Changing a designed minibinder for HrcA, one mutant at a time

The target is the heat-inducible transcription repressor HrcA from Lactococcus lactis subsp. cremoris.

Target sequence: MITERQRQILNLIVSLYAKDHTPIGSKSLLDSIQASSATIRNDMKALERLGLIQKEHTSSGRIPSVSGYKYFVENVIQLEEFSQNDLFKVMKAFDGDFYRLSDLFKTAAKSLSELTGLTSFVLNAPQRDQQLVSFEMVILDNHSVLSVITLGTGEVRTNQFILPKSMTEADLAVFSNLVKERLVGKKVIDIHYTLRTEIPQIVQRYFKVTSEVLQLFESIFDDLFKEHLTVAGRKNIFDYATDNLAELYKLFSDDERMLHEIREITNNDEMRAVKFDNDEKFMKNLTIISQKFVIPYRGFGTLTVVGPVEMDYQRTLSVLDLVAKVLTMKLSDYYRYLDGNHYEISK

Starting design: DRDFDRFDRFFRRFLRDRDRDKDDDDDDDLSLFFLFFFIFRIYSKLDDIYTAMILFFHKNGVDDDELYEFEDEMDGYFDILRRLFYFLMR

Structure prediction before any mutation:
Amino acid sequence: MITERQRQILNLIVSLYAKDHTPIGSKSLLDSIQASSATIRNDMKALERLGLIQKEHTSSGRIPSVSGYKYFVENVIQLEEFSQNDLFKVMKAFDGDFYRLSDLFKTAAKSLSELTGLTSFVLNAPQRDQQLVSFEMVILDNHSVLSVITLGTGEVRTNQFILPKSMTEADLAVFSNLVKERLVGKKVIDIHYTLRTEIPQIVQRYFKVTSEVLQLFESIFDDLFKEHLTVAGRKNIFDYATDNLAELYKLFSDDERMLHEIREITNNDEMRAVKFDNDEKFMKNLTIISQKFVIPYRGFGTLTVVGPVEMDYQRTLSVLDLVAKVLTMKLSDYYRYLDGNHYEISK
Amino acid sequence: DRDFDRFDRFFRRFLRDRDRDKDDDDDDDLSLFFLFFFIFRIYSKLDDIYTAMILFFHKNGVDDDELYEFEDEMDGYFDILRRLFYFLMR
Repeated sequence: MITERQRQILNLIVSLYAKDHTPIGSKSLLDSIQASSATIRNDMKALERLGLIQKEHTSSGRIPSVSGYKYFVENVIQLEEFSQNDLFKVMKAFDGDFYRLSDLFKTAAKSLSELTGLTSFVLNAPQRDQQLVSFEMVILDNHSVLSVITLGTGEVRTNQFILPKSMTEADLAVFSNLVKERLVGKKVIDIHYTLRTEIPQIVQRYFKVTSEVLQLFESIFDDLFKEHLTVAGRKNIFDYATDNLAELYKLFSDDERMLHEIREITNNDEMRAVKFDNDEKFMKNLTIISQKFVIPYRGFGTLTVVGPVEMDYQRTLSVLDLVAKVLTMKLSDYYRYLDGNHYEISK
Repeated sequence: DRDFDRFDRFFRRFLRDRDRDKDDDDDDDLSLFFLFFFIFRIYSKLDDIYTAMILFFHKNGVDDDELYEFEDEMDGYFDILRRLFYFLMR
């Protein structure tokens, strides 16, 4: 617990250091804090004793520690409204009609990366809570079949496969009807359950070639549980990585690992989550910030940025909020146009 | 609904006055800037309330019909604000 004056001093040190990365001395604070130079020095000493600021190796000034940044973000930061210039840039980036959901997410990720200088990630609502909206099969030639799955998020999944030799076109029609009757309208998580319980019994009743049909269900629906991560600004890693570049590159090259990190830090009832530098080697001198955004009728997606622990937190959080709000606006338009009606949202 | 009626009257008057002053670039820029920013601030606050309510409903397991009706009502308000934004962006 620190005094109000000590909070003001920490806020100034973080803000000033974010702008030019120059260690802060007590003299730099005199114009902004109504206190004697001696009082400011004593307050800085108290902050240092608490581990919130630290002496820079080559200077008598002080810089925020990792603990200091964490305390600042959790207890001190006063979020500012978005910049009018940033609003115009974001609205301009989203200008026009969007006919593909992926383009909206790419635009959001790009806007985040360009405005913050950080690496950004956009993730749709959790896949398990989404509904299977439609299923279609298209025979492409004698033996080649395309399956098309549409989810409640508007996401489309396709599989192209060779029709098993033991199956006829009549079998394929029965298969398609079974999917439409038993799986369409269900949440992805409930499809997983149904595929392991009800479907094997039903397949035995309707098909002579049960093994091949069950394999077909598996190959079409296995990918349904995989989530897609939209990324921008991967190259910005070179501006903020330190001696962890190889590990960070491995993380950004492994979508499943990055998805795990994002889902882990956002697995709570909070709209915003911040993960600071910790014992994990890839997190050295880094901060991950995730912010949920509402997808109308469909739950929450997430916007995530990764950058140095010394980032400008006020600006970064403001840009996240701004992009989240504009993205929600454009998603509302997208879904209004797509179906002309609203859906019920999953529980 | 009274707040939306007052806003609608204000906005219509603002557009009428802007058209009369069309030849003054500096005044036009300031007027468009204030209106654009004002409408986005309203949208931002409405979105904050919407987000808080959606989070509350998900946490407390509100009936799907009630959630759908709330989403429909909010969509109506958001549609008005979005149309105003798109008009100002042209």

Nothing here was tested at the bench: the structures, and every effect on binding, are a model's predictions.

The first mutant carries two substitutions, F37→V in the binder's helix 2 and D75→N in its helix 3. Together they are expected to help, and the pair becomes the new baseline. In the model, F37 lay against the target's F82 and Q84, while V37 has no steady partner. D75 paired its negative charge with the target's R336. N75 gives that up, lies against the target's P296 and Y297, and hydrogen-bonds to its S332. An uncharged polar side chain may suit this mixed surface better, but the whole pose also shifts, so neither substitution can be credited alone.

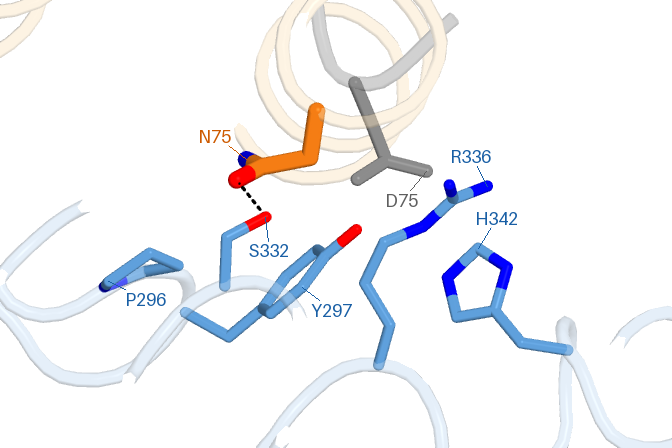
The binder's D75→N substitution beside the target's P296, Y297, S332 and R336, with the old side chain gray, the new one orange and the target's residues blue. The close-ups each come from a single predicted structure, whose polar contacts are dashed; the text goes by what most predictions agree on, which may be fewer bonds.

The next mutant has a single substitution, T51→A, in the middle of the binder's helix 2. It is expected to help, and A51 is carried forward. Threonine touched the target's M271 and V294; alanine, which is smaller and has no hydroxyl, keeps only M271. The model therefore predicts a better binder with one contact fewer, and the contacts do not explain why.

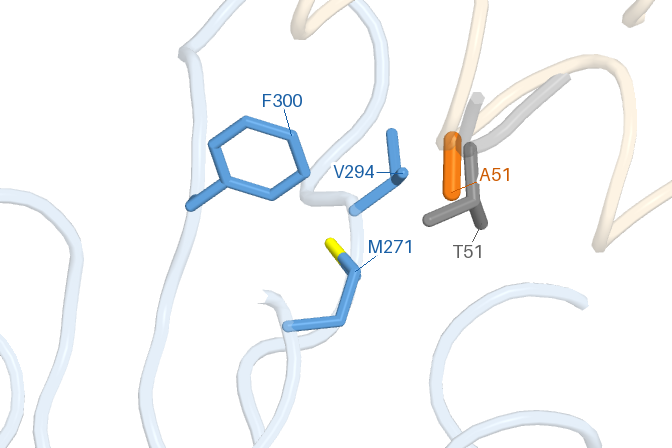
The binder's T51→A substitution beside the target's M271, V294 and F300.

Two more positions in helix 2 change in the following mutant: D47→Y and L55→R. The expected effect is again a gain, and both substitutions join the baseline. D47 rested on the target's K325 and nothing else. Y47 reaches the target's V294, K325 and T328, and its side chain hydrogen-bonds to the backbone of V294. L55 touched the target's D269 and F300; R55 stays on F300, adds M271, and hydrogen-bonds to the backbone of D269. A likely reason is that tyrosine offers both an aromatic surface and a polar group where aspartate offered only a small charged one. The two changes came together, though, so their shares are unknown.

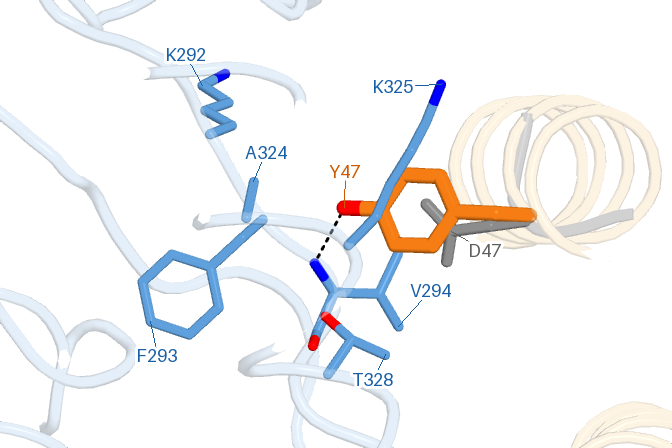
The binder's D47→Y substitution beside the target's V294, K325 and T328.

Now consider Y50→R in helix 2 together with Y68→D in helix 3. This mutant is expected to hurt, so the baseline stays as it was. R50 still lies against the target's V294, as Y50 did. At the other site, Y68 was stacked against the target's Y297, and D68 hardly reaches it. Nearby, the binder's D72 loses its salt bridge with the target's R336, and N75 lets go of P296 and Y297. A short, charged aspartate is probably a poor stand-in for an aromatic ring beside a tyrosine, but the pair does not show which substitution did the harm.

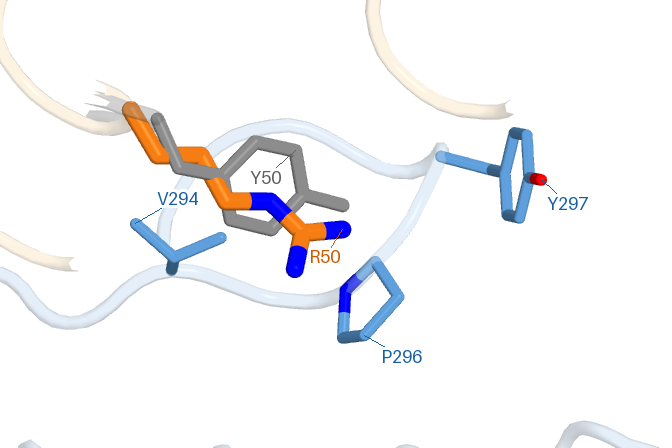
The binder's Y50→R substitution beside the target's V294, P296 and Y297.

The next mutant makes four substitutions in helix 2: F33→V, F36→L, I42→V and H58→Y. As a set they are expected to help, and all four enter the baseline. V33 and L36 both settle on the target's F88; before, F33 touched Q84, and F36 touched L87 and M91. Position 42 has no steady contact with the target either way. The clearest gain is at 58, where histidine only grazed the target's G299 and F300. Y58 lies against both and hydrogen-bonds to the backbone of G299. Tyrosine's larger ring may account for the firmer contact, yet with four changes at once none can be singled out.

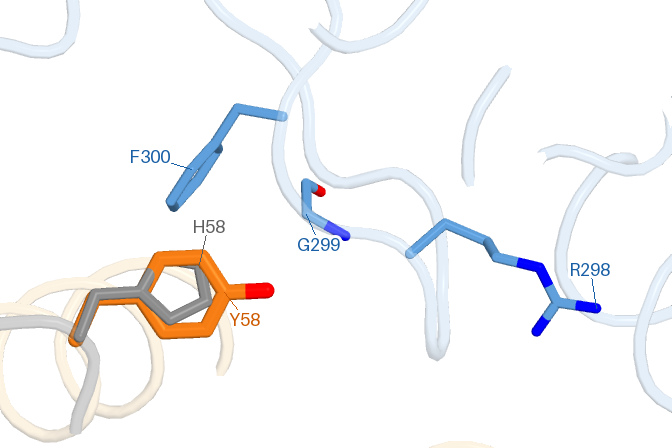
The binder's H58→Y substitution beside the target's G299 and F300.

Helix 3 is next, with Y68→L and D72→E in one mutant. No real change is expected, and the baseline is kept. L68 still covers the target's Y297, as Y68 did. E72 keeps a hydrogen bond to Y297 and also lies against it, but loses the salt bridge that D72 made with the target's R336. The binder's D79 picks up a salt bridge with that same arginine, which may be why the loss costs so little. Leucine, greasy like much of tyrosine's ring, appears to be an acceptable cover for Y297.

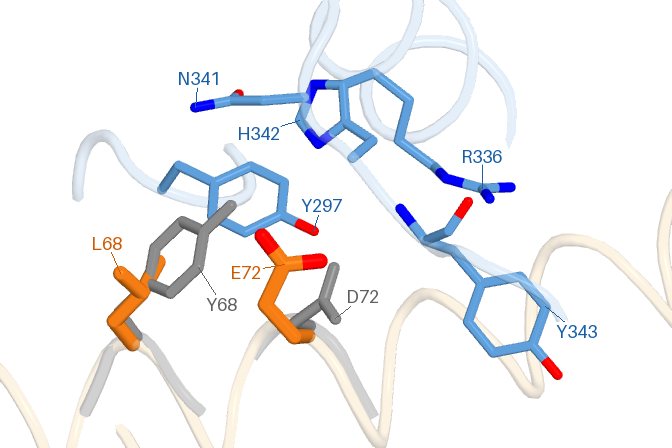
The binder's Y68→L and D72→E substitutions beside the target's Y297 and R336.

The next mutant pairs F40→V with Y47→L, both in helix 2. It is expected to hurt badly, and the baseline is unchanged. F40 sits among the target's F82, L87, M91, L322, V326 and M329; V40 holds only F82 and L87. L47 keeps the target's K325 and T328 but loses V294, along with the hydrogen bond to its backbone. Valine is probably too small to fill the space a phenylalanine ring occupied. Since both positions lost contacts, the damage cannot be divided between them.

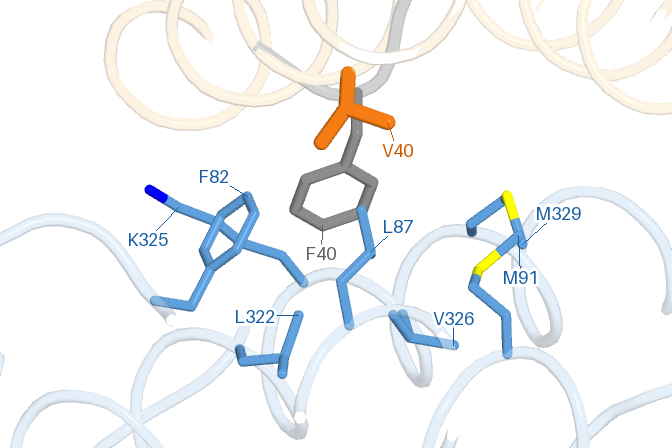
The binder's F40→V substitution beside the target's F82, L87, M91, L322, V326 and M329.

Another mutant combines A51→F in helix 2 with N75→H in helix 3. The expected result is no better and no worse, so neither is adopted. F51 gains plenty of surface, lying on the target's M271, K292, V294 and F300, where A51 only brushed M271, V294 and F300. H75 keeps N75's contacts with P296, Y297 and S332 and adds R336. Even so, the extra contacts bring no expected benefit. Part of the reason may be that neighbors give way: the binder's Y47 leaves V294, and R55 loses its salt bridge with the target's E270.

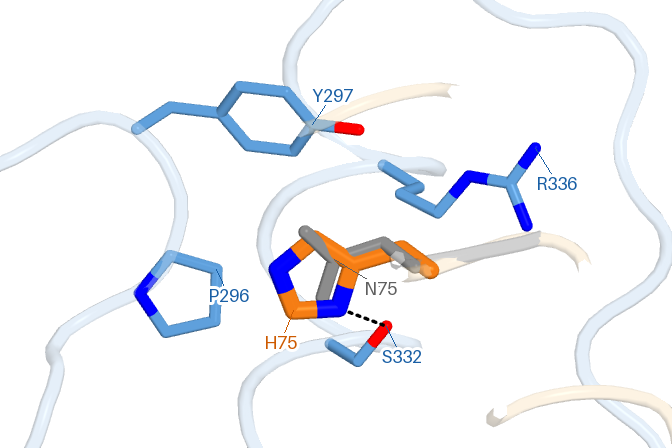
The binder's N75→H substitution beside the target's P296, Y297, S332 and R336.

R41→K and A51→T, both in helix 2, make up the next mutant. It is expected to perform about as well as the baseline, which stays in place. K41 preserves the salt bridge with the target's E81, as expected when one positive charge replaces another. T51 regains contact with the target's M271 and V294, while the binder's Y47 again comes away from V294. Position 51 has now been alanine, threonine and phenylalanine, and bulk there has yet to earn a predicted gain.

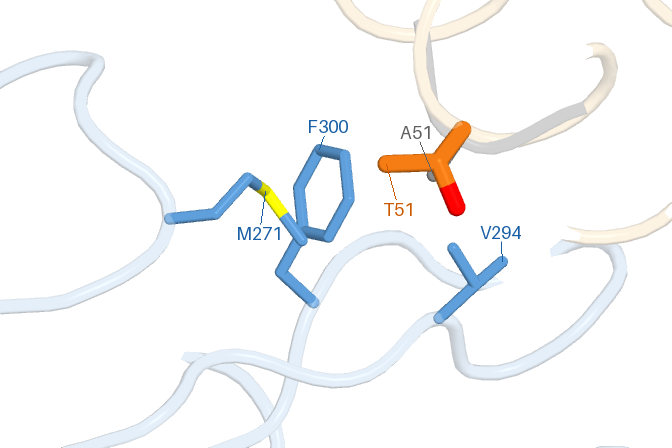
The binder's A51→T substitution beside the target's M271, V294 and F300.

The next mutant brings together Y43→E in helix 2 and G76→W in helix 3. It is expected to hurt, and both substitutions are dropped. Y43 lies on the target's K325 and M329 and hydrogen-bonds to the backbone of both. E43 keeps only the contact with M329. W76, despite its size, finds no steady partner on the target, where G76 had merely grazed R336. Losing tyrosine's ring and its hydrogen bonds is a plausible cause, though the tryptophan could also contribute.

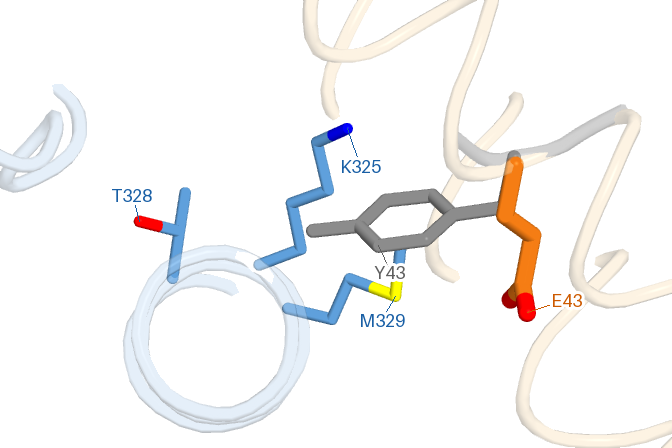
The binder's Y43→E substitution beside the target's K325 and M329.

F40→Y, in helix 2, is tried alone. The expected effect is neutral, and F40 remains in the baseline. Y40 keeps the target's F82, L87 and L322 but gives up M91, V326 and M329. Fewer contacts are modelled, yet no penalty follows. One reading is that an aromatic ring matters more here than the exact list of neighbors.

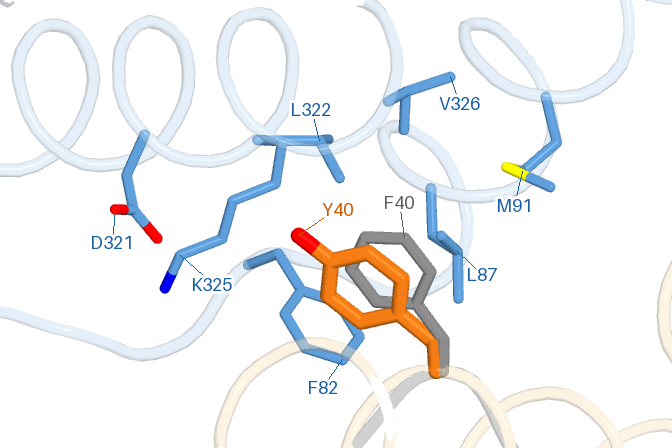
The binder's F40→Y substitution beside the target's F82, L87 and L322.

Four substitutions arrive together in the next mutant: Y47→D in helix 2, Y68→L and G76→W in helix 3, and R90→D in the loop at the end of the chain. The set is expected to hurt badly, and the baseline holds. D47 forms a salt bridge with the target's K325 but loses its hold on V294 and T328. L68 still covers Y297, W76 again finds no steady partner, and position 90 touches nothing before or after. A single charge pair may not repay the lost tyrosine surface. That makes Y47→D a reasonable suspect, not a proven one.

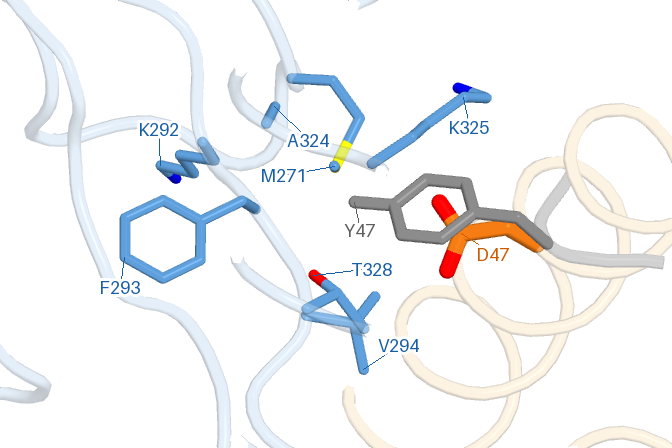
The binder's Y47→D substitution beside the target's V294, K325 and T328.

F40→R and K59→A, both in helix 2, form the next mutant. A large loss is expected, so the baseline does not move. R40 is far from idle: it makes a salt bridge with the target's E81, hydrogen-bonds to Q84 and to the backbone of F82, and touches F82 and L87. It loses M91, L322, V326 and M329. A59, meanwhile, gives up K59's salt bridge with the target's D269. New polar bonds probably do not repay placing a charge among so many greasy side chains, although the lost lysine may add to the cost.

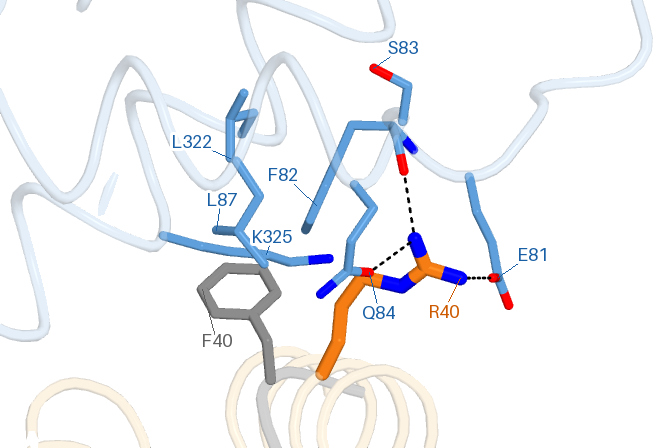
The binder's F40→R substitution beside the target's E81, F82, Q84 and L87.

Next comes F85→Y, alone, in helix 3. It is expected to make no real difference, and F85 stays. Phenylalanine touches the target's L87, F88 and M91, whereas Y85 keeps only M91. The binder's V37 moves onto F88, which may make up for part of the loss. The ring itself is retained, and the added hydroxyl appears to be tolerated.

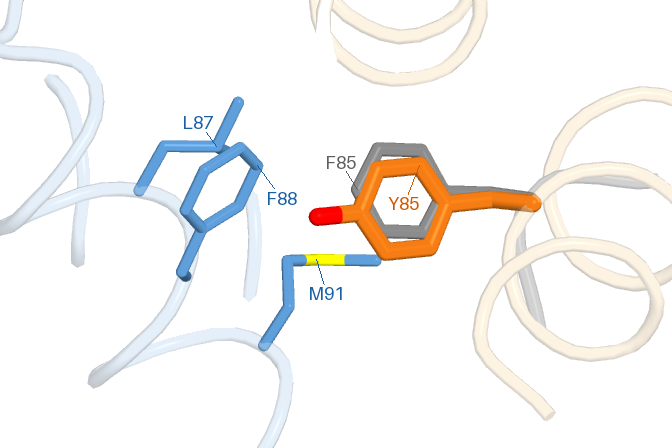
The binder's F85→Y substitution beside the target's L87, F88 and M91.

The reverse kind of swap, Y86→F, is then made one position along helix 3. Here too the expected effect is nil, and Y86 is kept. The tyrosine hydrogen-bonds to the backbone of the target's M91 and F94; phenylalanine cannot. F86 still lies against M91 and D95 and adds F94. The greasy contact may offset the missing hydrogen bonds.

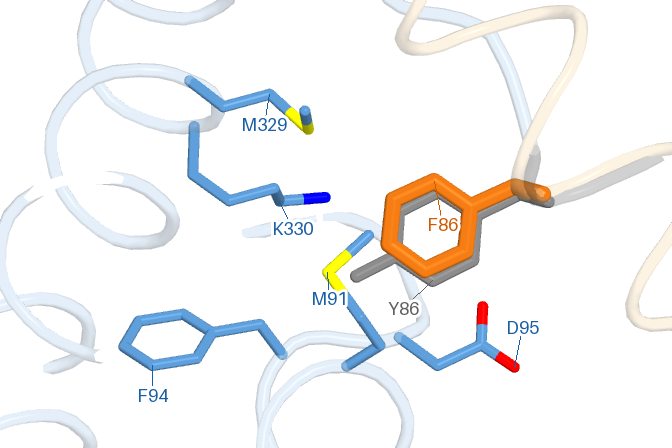
The binder's Y86→F substitution beside the target's M91, F94 and D95.

The following mutant joins Y50→S in helix 2 to E71→Q in helix 3. It is expected to hurt, and the baseline survives. S50 is too short to keep Y50's contact with the target's V294. Q71 retains everything E71 had: contact with the target's Y297 and a hydrogen bond to its backbone. Elsewhere, the binder's D72 loses its salt bridge with R336. The missing tyrosine is the likelier cause, but the two substitutions were not separated.

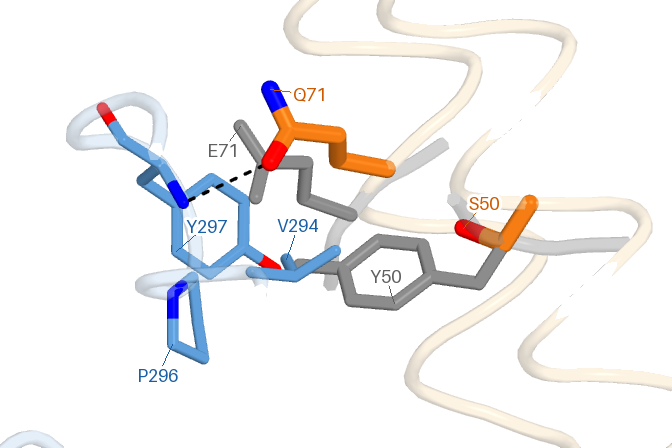
The binder's Y50→S and E71→Q substitutions beside the target's V294 and Y297.

The last mutant is D48→R, a single substitution in helix 2. It is expected to leave binding about where it was, so D48 stays. D48 pairs with the target's K325 but also sits near D321, another negative charge. R48 ends both relationships and instead places its positive charge near K325. Relief from one repulsion may roughly balance the loss of the attraction.

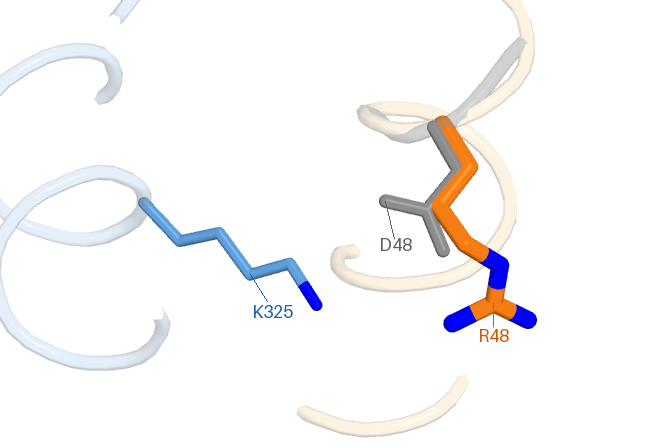
The binder's D48→R substitution beside the target's K325.

The overall best is therefore the mutant that brought in V33, L36, V42 and Y58 on top of V37, Y47, A51, R55 and N75. It is expected to bind far better than the starting design.

Final design: DRDFDRFDRFFRRFLRDRDRDKDDDDDDDLSLVFLLVFIFRVYSKLYDIYAAMIRFFYKNGVDDDELYEFEDEMNGYFDILRRLFYFLMR

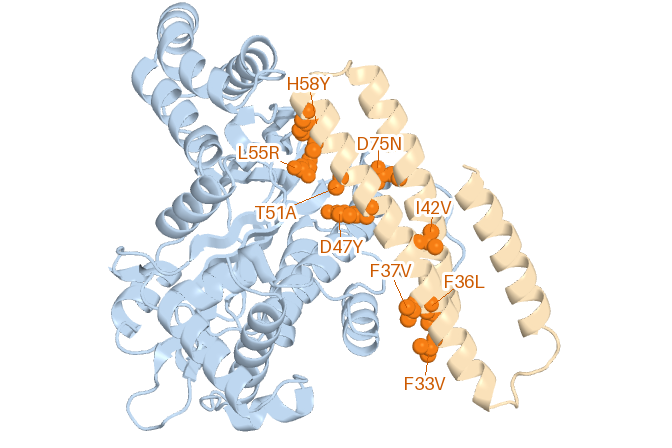
The whole final complex, with the target pale blue, the binder pale orange, and the side chains that differ from the start shown as orange spheres.

What does this target want from a binder? The predictions favor an aromatic side chain at position 40, set among the target's F82, L87, M91, L322, V326 and M329. Phenylalanine and tyrosine do equally well there, while valine and arginine each appeared in a badly losing pair. Position 47 favors tyrosine, which covers V294, K325 and T328; leucine and aspartate came only in mutants with large expected losses, always alongside other changes. Tyrosine also looks like the safer choice at 43 and 50, with the same caution about shared blame.

At the far end of helix 2, Y58 against G299 and F300 and R55 near the acidic D269 and E270 both belong to improved sets. On helix 3, position 68 needs something greasy over Y297: leucine passes, while aspartate came with a loss. Asparagine suits 75, and histidine seems tolerated. Phenylalanine and tyrosine are interchangeable at 85 and at 86.

Some positions ask for little. Alanine is enough at 51, lysine can replace arginine at 41, and 48 accepts either charge. The predictions advise against putting a charge into the greasy patch around 40, or trading the tyrosine at 47 for a lone salt bridge. Tryptophan at 76 is best avoided too, since it gained no steady contact and appeared only in losing mutants. Above all, a longer list of contacts did not reliably mean a better expected binder.